Biochemist: How does a binder cover exposed leucines and a valine while accommodating the charged side chains around them? That is the problem at this largely helical site on Thermotoga Mini-ribonuclease 3.

The target sequence: MEKLFRFEAEPEKLPPAVLAYLGDAVLELIFRSRFTGDYRMSVIHERVKEHTSKHGQAWMLENIWNLLDEREQEIVKRAMNSKAAKRHGNDPTYRKSTGFEALIGYLFLKREFDRIEELLRVVMDLESLRKKNPGGSAQE

The starting 67-residue minibinder: HNSIVRAMKKEDIEQIARDYLGDDSLDVELMDIISFGDDDTIVFRIEGRLRTFYFKNGDEPSVREVR

Modelled complex:
Amino acid sequence: MEKLFRFEAEPEKLPPAVLAYLGDAVLELIFRSRFTGDYRMSVIHERVKEHTSKHGQAWMLENIWNLLDEREQEIVKRAMNSKAAKRHGNDPTYRKSTGFEALIGYLFLKREFDRIEELLRVVMDLESLRKKNPGGSAQE
Amino acid sequence: HNSIVRAMKKEDIEQIARDYLGDDSLDVELMDIISFGDDDTIVFRIEGRLRTFYFKNGDEPSVREVR
């Protein structure tokens, strides 16, 4: 499979918009593959959308921020401050989603697939905890 | 709600993971504490891998690893 892809030794030199463009596709593939077990397209579509929407991606970034090292945080900051990220009225949620996508695109081009898995596993664990323990939501 | 783990020293929080796994020799680093309602989620780096634990506050506090 990897022979189908072009990788980059120094993806940090690419424009943040290019990194986010790639990261969007990588995330879409990961979540579509993850949810094929539901069999029903309407269920698959909704579950993928929960994770690929700007709100879903902003939430993921917020919950992994402290787990990122300095180089990863720098990639996110550059993307959030890019012209492309600010196009939608400087919406903080849209900026965060762009940053998250740029991080994933960066890690993919560096061939850091285990790191992508590690970060997404933490997010999936946190999401699972929220669903099993709605007491936090129910207090609202 | 009162977070028991947020009031603890870092080293004592990290010992929760070693006690749960039954191995005092584990290399454990506290990475983050994230609140869900009245309870906390603790992310550790254990032997180089991120592992997530769920901590219930209250009169009978408890902890478990998230699968």

Structural biologist: It lays its strands against the target's helices. All structures here, and all verdicts on stronger, weaker or unchanged binding, are computed rather than measured. Each design is compared with the parent, the best binder so far.

Biochemist: What do Lys56Met and Val66Ser do to the binder?

Structural biologist: Lys56, on strand 3, has no stable target contact; Val66, in a loop, rests against target Asp125 and Leu129. The design underperforms badly in silico, with no reliable placement. Losing valine's nonpolar surface may contribute.

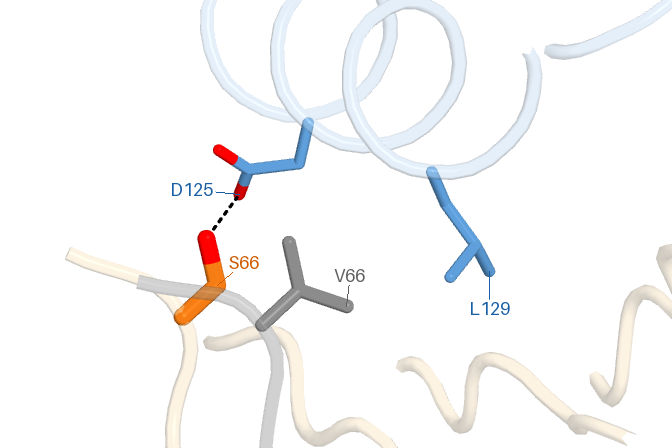
Val66Ser near target Asp125 and Leu129, with the old side chain gray, the new orange and target residues blue. Each close-up shows one of several predicted models, with close polar atoms joined by dashes; a bond that most other predictions lack is treated as absent in the text.

Biochemist: And Asp32Glu with Tyr54Phe?

Structural biologist: Asp32, on strand 1, hydrogen-bonds to target Asn66, while Tyr54, on strand 3, meets target Leu129. The calculation disfavors the pair and leaves the pose uncertain. Glutamate's extra length might disturb the hydrogen bond.

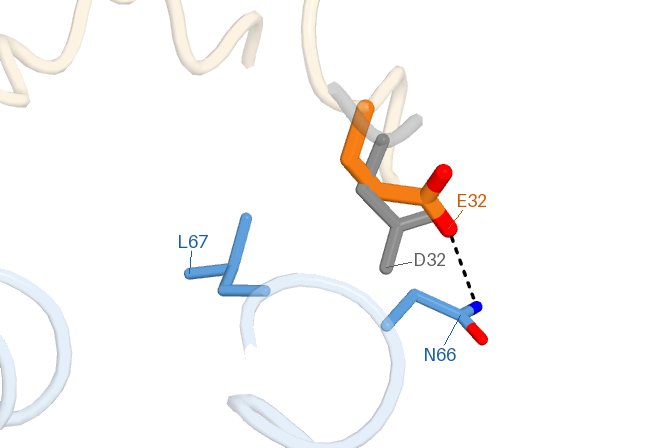
Asp32Glu beside target Asn66 and Leu67.

Biochemist: What about Asp32Met with Thr52Lys?

Structural biologist: Asp32 bonds to target Asn66, and Thr52, on strand 3, touches target Asp125. This is predicted to be strongly deleterious. No dependable complex emerges, perhaps partly because methionine cannot reproduce aspartate's hydrogen bonding.

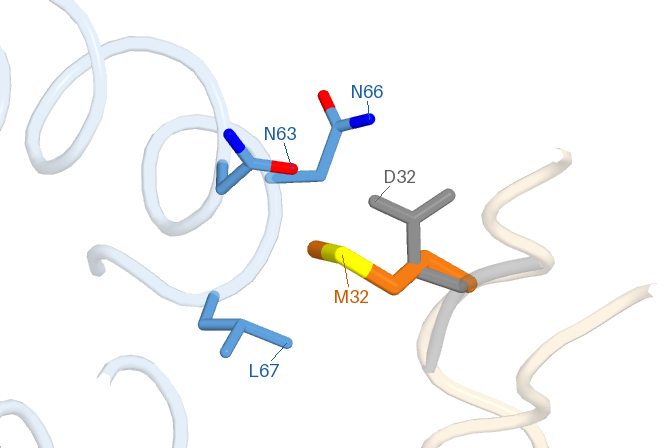
Asp32Met overlaid on the parent's pose, near target Asn63, Asn66 and Leu67.

Biochemist: Arg49Phe and Arg67Lys?

Structural biologist: Arg49, on strand 3, lies near the like-charged target Arg121; the binder's terminal Arg67 grazes target Asp125. The calculation heavily disfavors the design, offering no trustworthy pose to explain why.

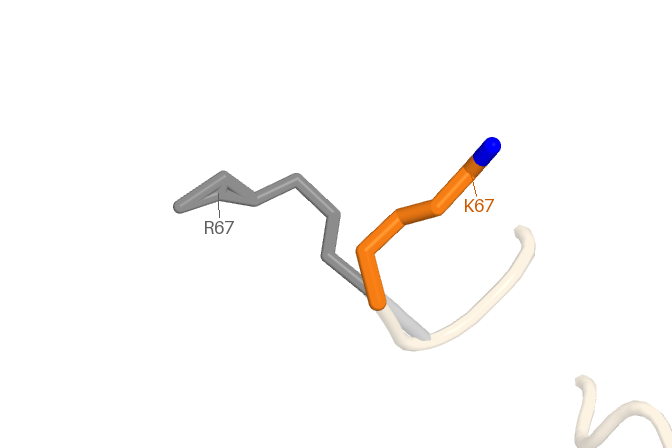
Arg67Lys on the parent's pose, with no target residue close enough to draw.

Biochemist: How does Tyr54Phe fare with Val66Ile?

Structural biologist: Both original residues touch target Leu129, and the valine also meets target Asp125. In silico, the pair underperforms by a wide margin. Its placement is uncertain, and neither conservative substitution can be singled out.

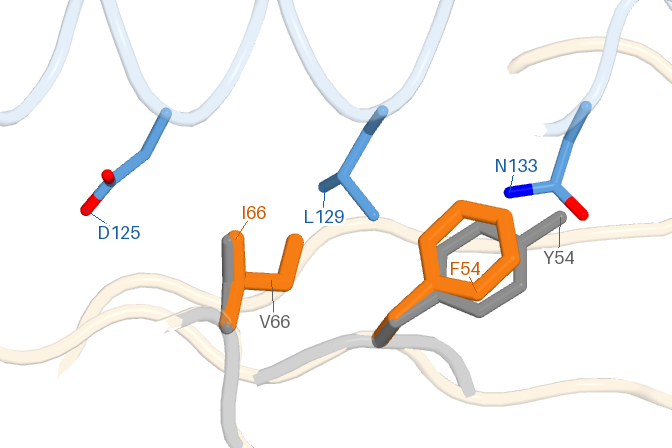
Val66Ile and Tyr54Phe on the parent's pose, with target Asp125, Leu129 and Asn133.

Biochemist: Leu50Tyr with Thr52Lys?

Structural biologist: Leu50, on strand 3, nestles against target Leu67, Glu118 and Val122, its backbone hydrogen-bonding to that glutamate. Thr52 touches target Asp125. The predicted effect is severely deleterious, with no settled pose. The larger side chains may crowd the interface.

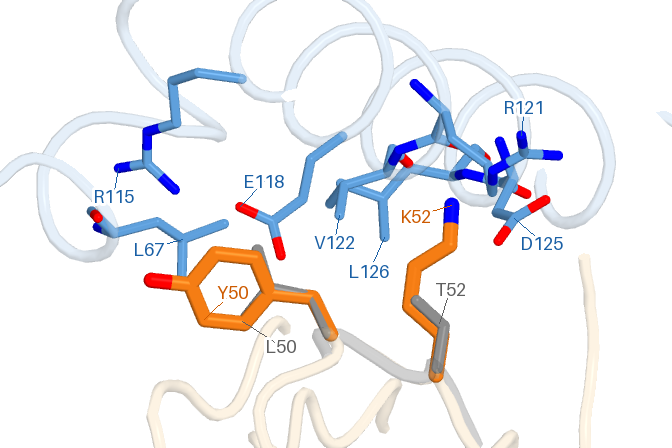
Leu50Tyr and Thr52Lys on the parent's pose, facing target Leu67, Glu118, Val122 and Asp125.

Biochemist: Asp38Tyr with Val66His?

Structural biologist: Asp38, in a loop, lacks a lasting target contact; Val66 meets target Asp125 and Leu129. The pair is predicted to be neutral, so the parent stays. His66 keeps both partners, Tyr38 remains unengaged, and binder Tyr54 gains a hydrogen bond to target Asn133. Histidine apparently can cover the same surface as valine.

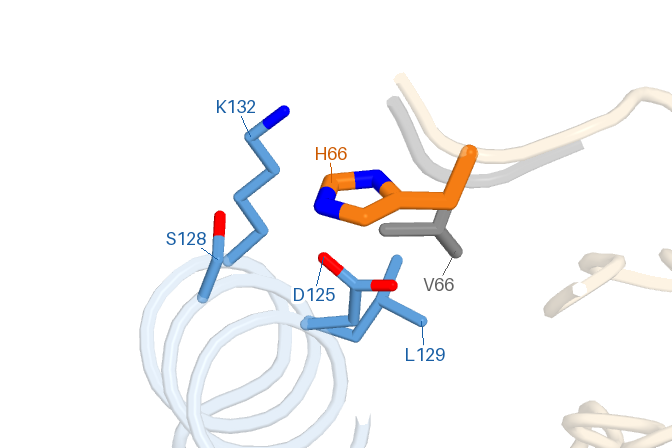
Val66His among target Asp125, Ser128, Leu129 and Lys132.

Biochemist: What of Ile34Met and Tyr54Arg?

Structural biologist: Ile34, on strand 1, contacts target Leu126, and Tyr54 contacts target Leu129. The design underperforms in silico and cannot be placed reliably. A flexible methionine and a charged arginine may cover those leucines less well.

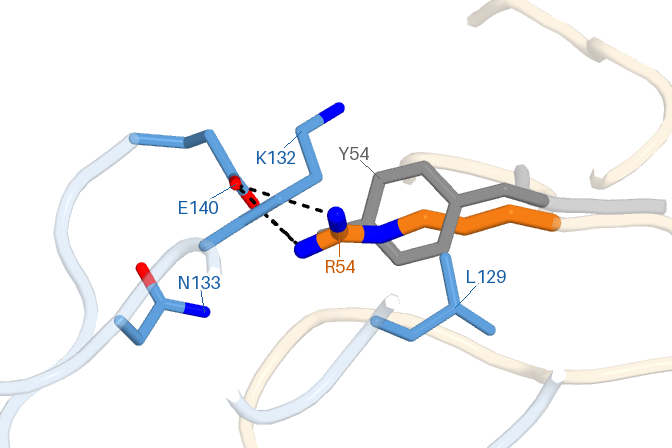
Tyr54Arg near target Leu129, Lys132, Asn133 and Glu140.

Biochemist: Arg45Lys and Arg49Met?

Structural biologist: Arg45, on strand 2, sits near target Arg115, and Arg49 near target Arg121. The calculation strongly disfavors the pair. The pose is unresolved, and charge repulsion does not explain the loss.

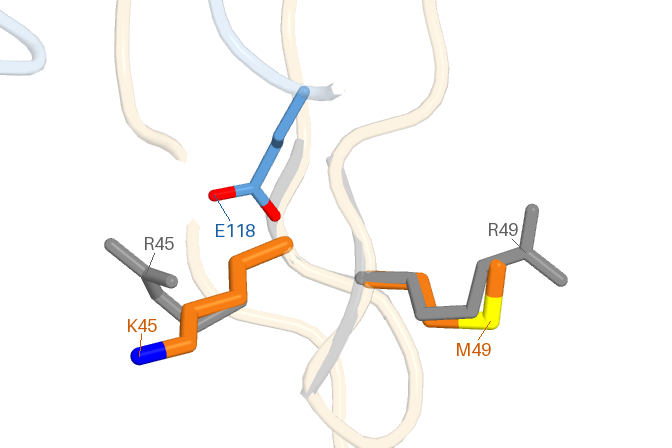
Arg45Lys and Arg49Met on the parent's pose, with target Glu118.

Biochemist: And Val43Ile with Tyr54Phe?

Structural biologist: Val43, on strand 2, touches target Leu67 and Val122; Tyr54 touches target Leu129. This design outperforms the parent in silico and replaces it. Ile43 contacts target Leu67 and Leu126, while Phe54 retains target Leu129. Binder Arg67 replaces binder Arg49 near target Arg121. Isoleucine may fill the hydrophobic patch better, though neither substitution appears alone.

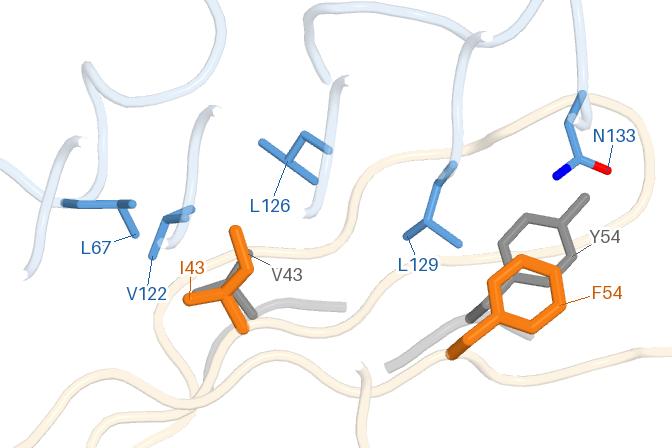
Val43Ile and Tyr54Phe with target Leu67, Val122, Leu126 and Leu129.

Biochemist: Phe36Met with Leu50Glu?

Structural biologist: Phe36, on strand 1, spans target Leu126, Leu129 and Arg130; Leu50 lies against target Leu67, Glu118 and Val122. The combination is predicted to be highly deleterious, without a credible pose. Losing the ring and putting a carboxylate beside target Glu118 could both hurt.

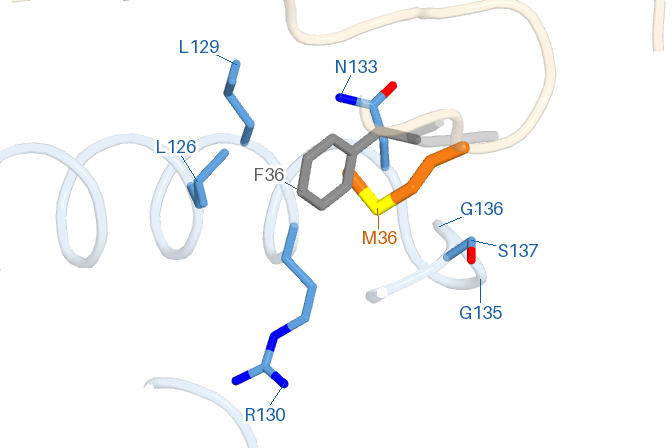
Phe36Met on the parent's pose, near target Leu126, Leu129 and Arg130.

Biochemist: Ile33Val and Arg45Tyr?

Structural biologist: Ile33, on strand 1, has no persistent target partner, and Arg45 neighbors target Arg115. The design underperforms greatly in silico. Its placement is doubtful and the cause unclear.

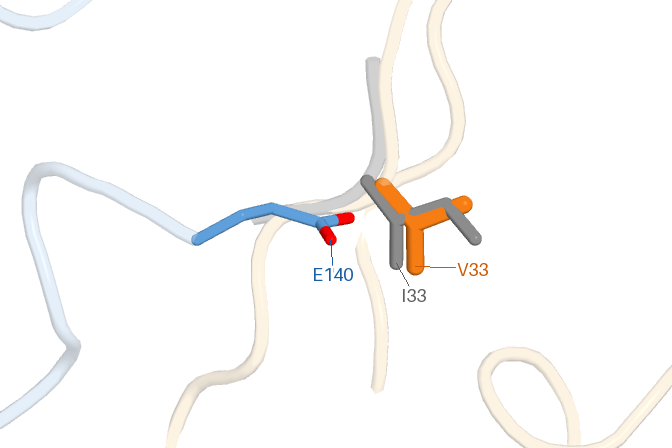
Ile33Val on the parent's pose, with target Glu140.

Biochemist: How about Gly37Leu with Leu50Phe?

Structural biologist: Gly37, in a loop, brushes target Gly136; Leu50 contacts target Leu67, Glu118 and Val122. The calculation sharply disfavors this and finds no convincing arrangement. The ring may fit poorly, or the loop may need glycine's flexibility.

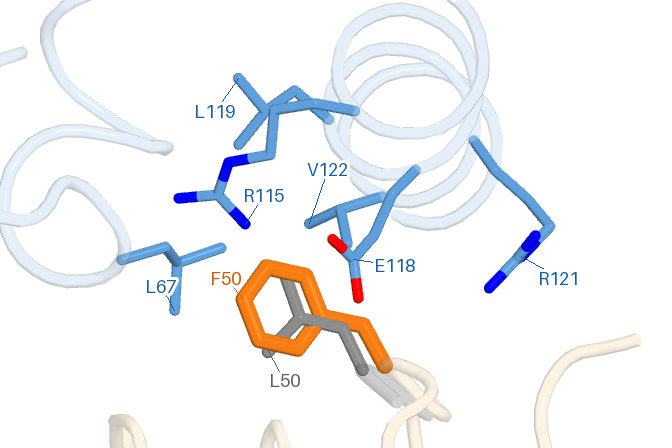
Leu50Phe among target Leu67, Arg115, Glu118 and Val122.

Biochemist: Ile13Val with Thr41Ala?

Structural biologist: Ile13, in helix 1, makes no consistent target contact; Thr41, on strand 2, presses against target Leu126 and Leu129. The calculation strongly favors this design, which becomes the parent. Val13 stays unengaged, Ala41 only skims those leucines, and binder Ile43 gains contact with target Val122. A smaller, nonpolar residue may let the sheet settle better, although Val13 could also contribute.

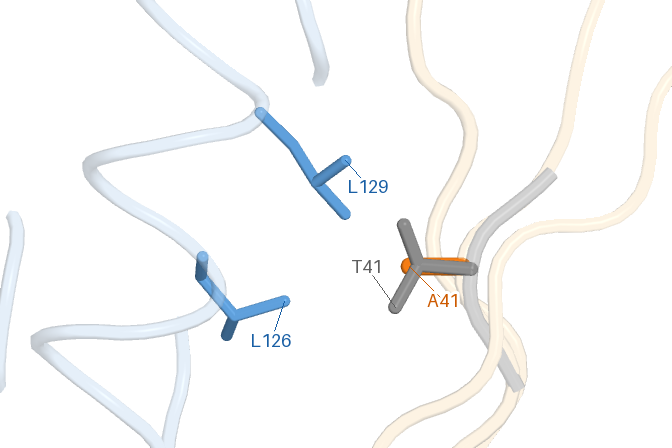
Thr41Ala facing target Leu126 and Leu129.

Biochemist: Asp32Gly and Leu50Tyr?

Structural biologist: Asp32 bonds to target Asn66. Leu50, besides its packing, now makes backbone hydrogen bonds to target Glu118 and Arg121. The design underperforms severely in silico. Gly32 loses target Asn66. Tyr50 keeps leucine's packing partners and hydrogen-bonds to target Arg115, but the backbone bonds disappear. Those losses seem to outweigh the gains, which include binder Phe36 reaching target Ala138.

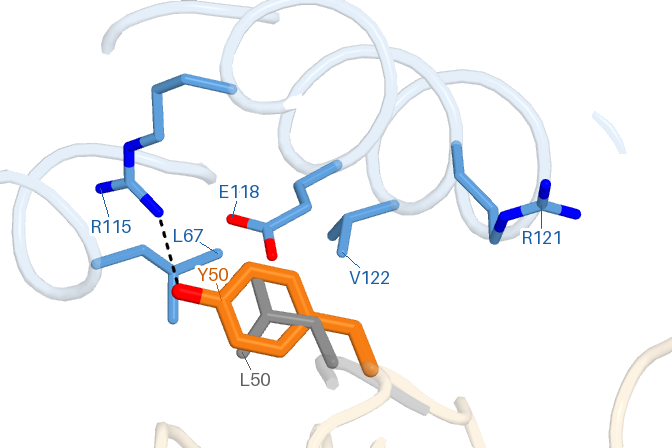
Leu50Tyr with target Leu67, Arg115, Glu118, Arg121 and Val122.

Biochemist: Leu50Asn with Val66Lys?

Structural biologist: Leu50 covers target Leu67, Glu118 and Val122, and Val66 covers target Asp125 and Leu129. The prediction is strongly deleterious, with no secure pose. These polar replacements probably sacrifice hydrophobic packing.

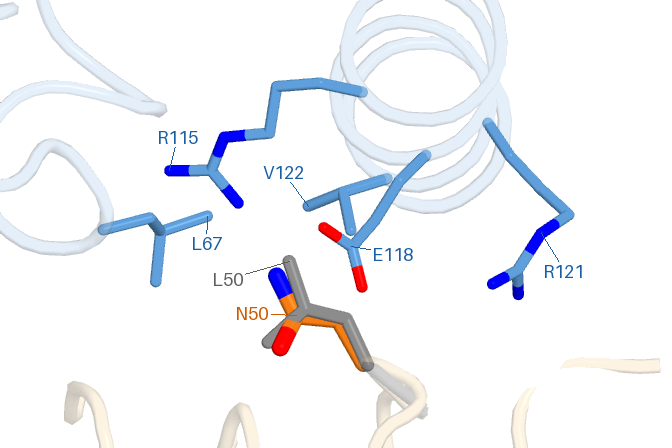
Leu50Asn on the parent's pose, near target Leu67, Glu118 and Val122.

Biochemist: And Ala41Ile with Arg45Glu?

Structural biologist: Ala41 lightly contacts target Leu126 and Leu129; Arg45 sits near target Arg115. The calculation heavily disfavors the pair and leaves its placement unsettled. Isoleucine may overfill the space, masking any benefit of the charge reversal.

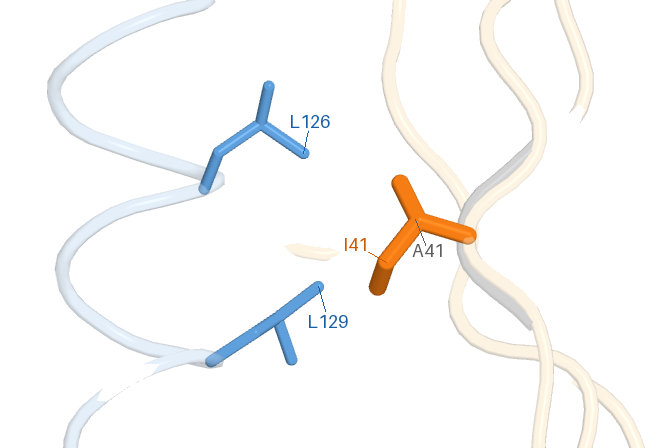
Ala41Ile on the parent's pose, beside target Leu126 and Leu129.

Biochemist: Which design comes out best?

Structural biologist: The one carrying Ile13Val, Thr41Ala, Val43Ile and Tyr54Phe, which far outperforms the start in silico and has a confidently predicted interface.

Its sequence: HNSIVRAMKKEDVEQIARDYLGDDSLDVELMDIISFGDDDAIIFRIEGRLRTFFFKNGDEPSVREVR

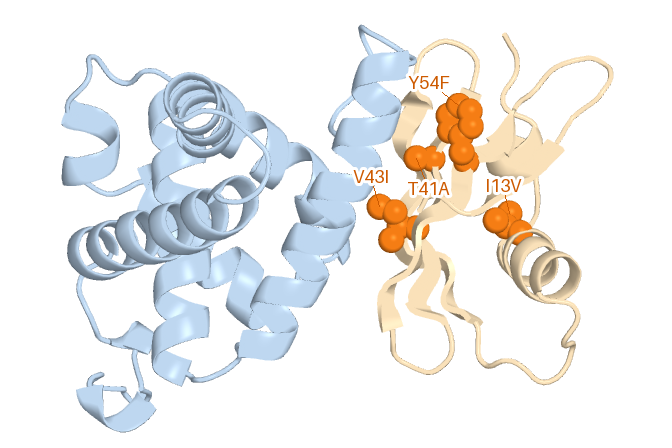
The final complex, with the target pale blue, the binder pale orange and side chains differing from the start as orange spheres.

Biochemist: So what does this target want from a binder?

Structural biologist: The predictions favor a closely fitted hydrophobic face: binder Ile43 and Leu50 over target Leu67 and Val122, and binder Ile34, Phe36, Phe54 and Val66 across target Leu126 and Leu129, with a small alanine at binder position 41. The favored design also keeps hydrogen bonds from binder Asp32 to target Asn66, Thr52 to target Asp125, and the Leu50 backbone to target Glu118 and Arg121.

They disfavor designs with aromatic or polar replacements for binder Leu50, bulk at position 41, or substitutions at Asp32. Designs replacing binder Arg45 or Arg49 also underperform, despite the target's nearby arginines. Because the substitutions come in pairs, each preference for a single position remains an inference.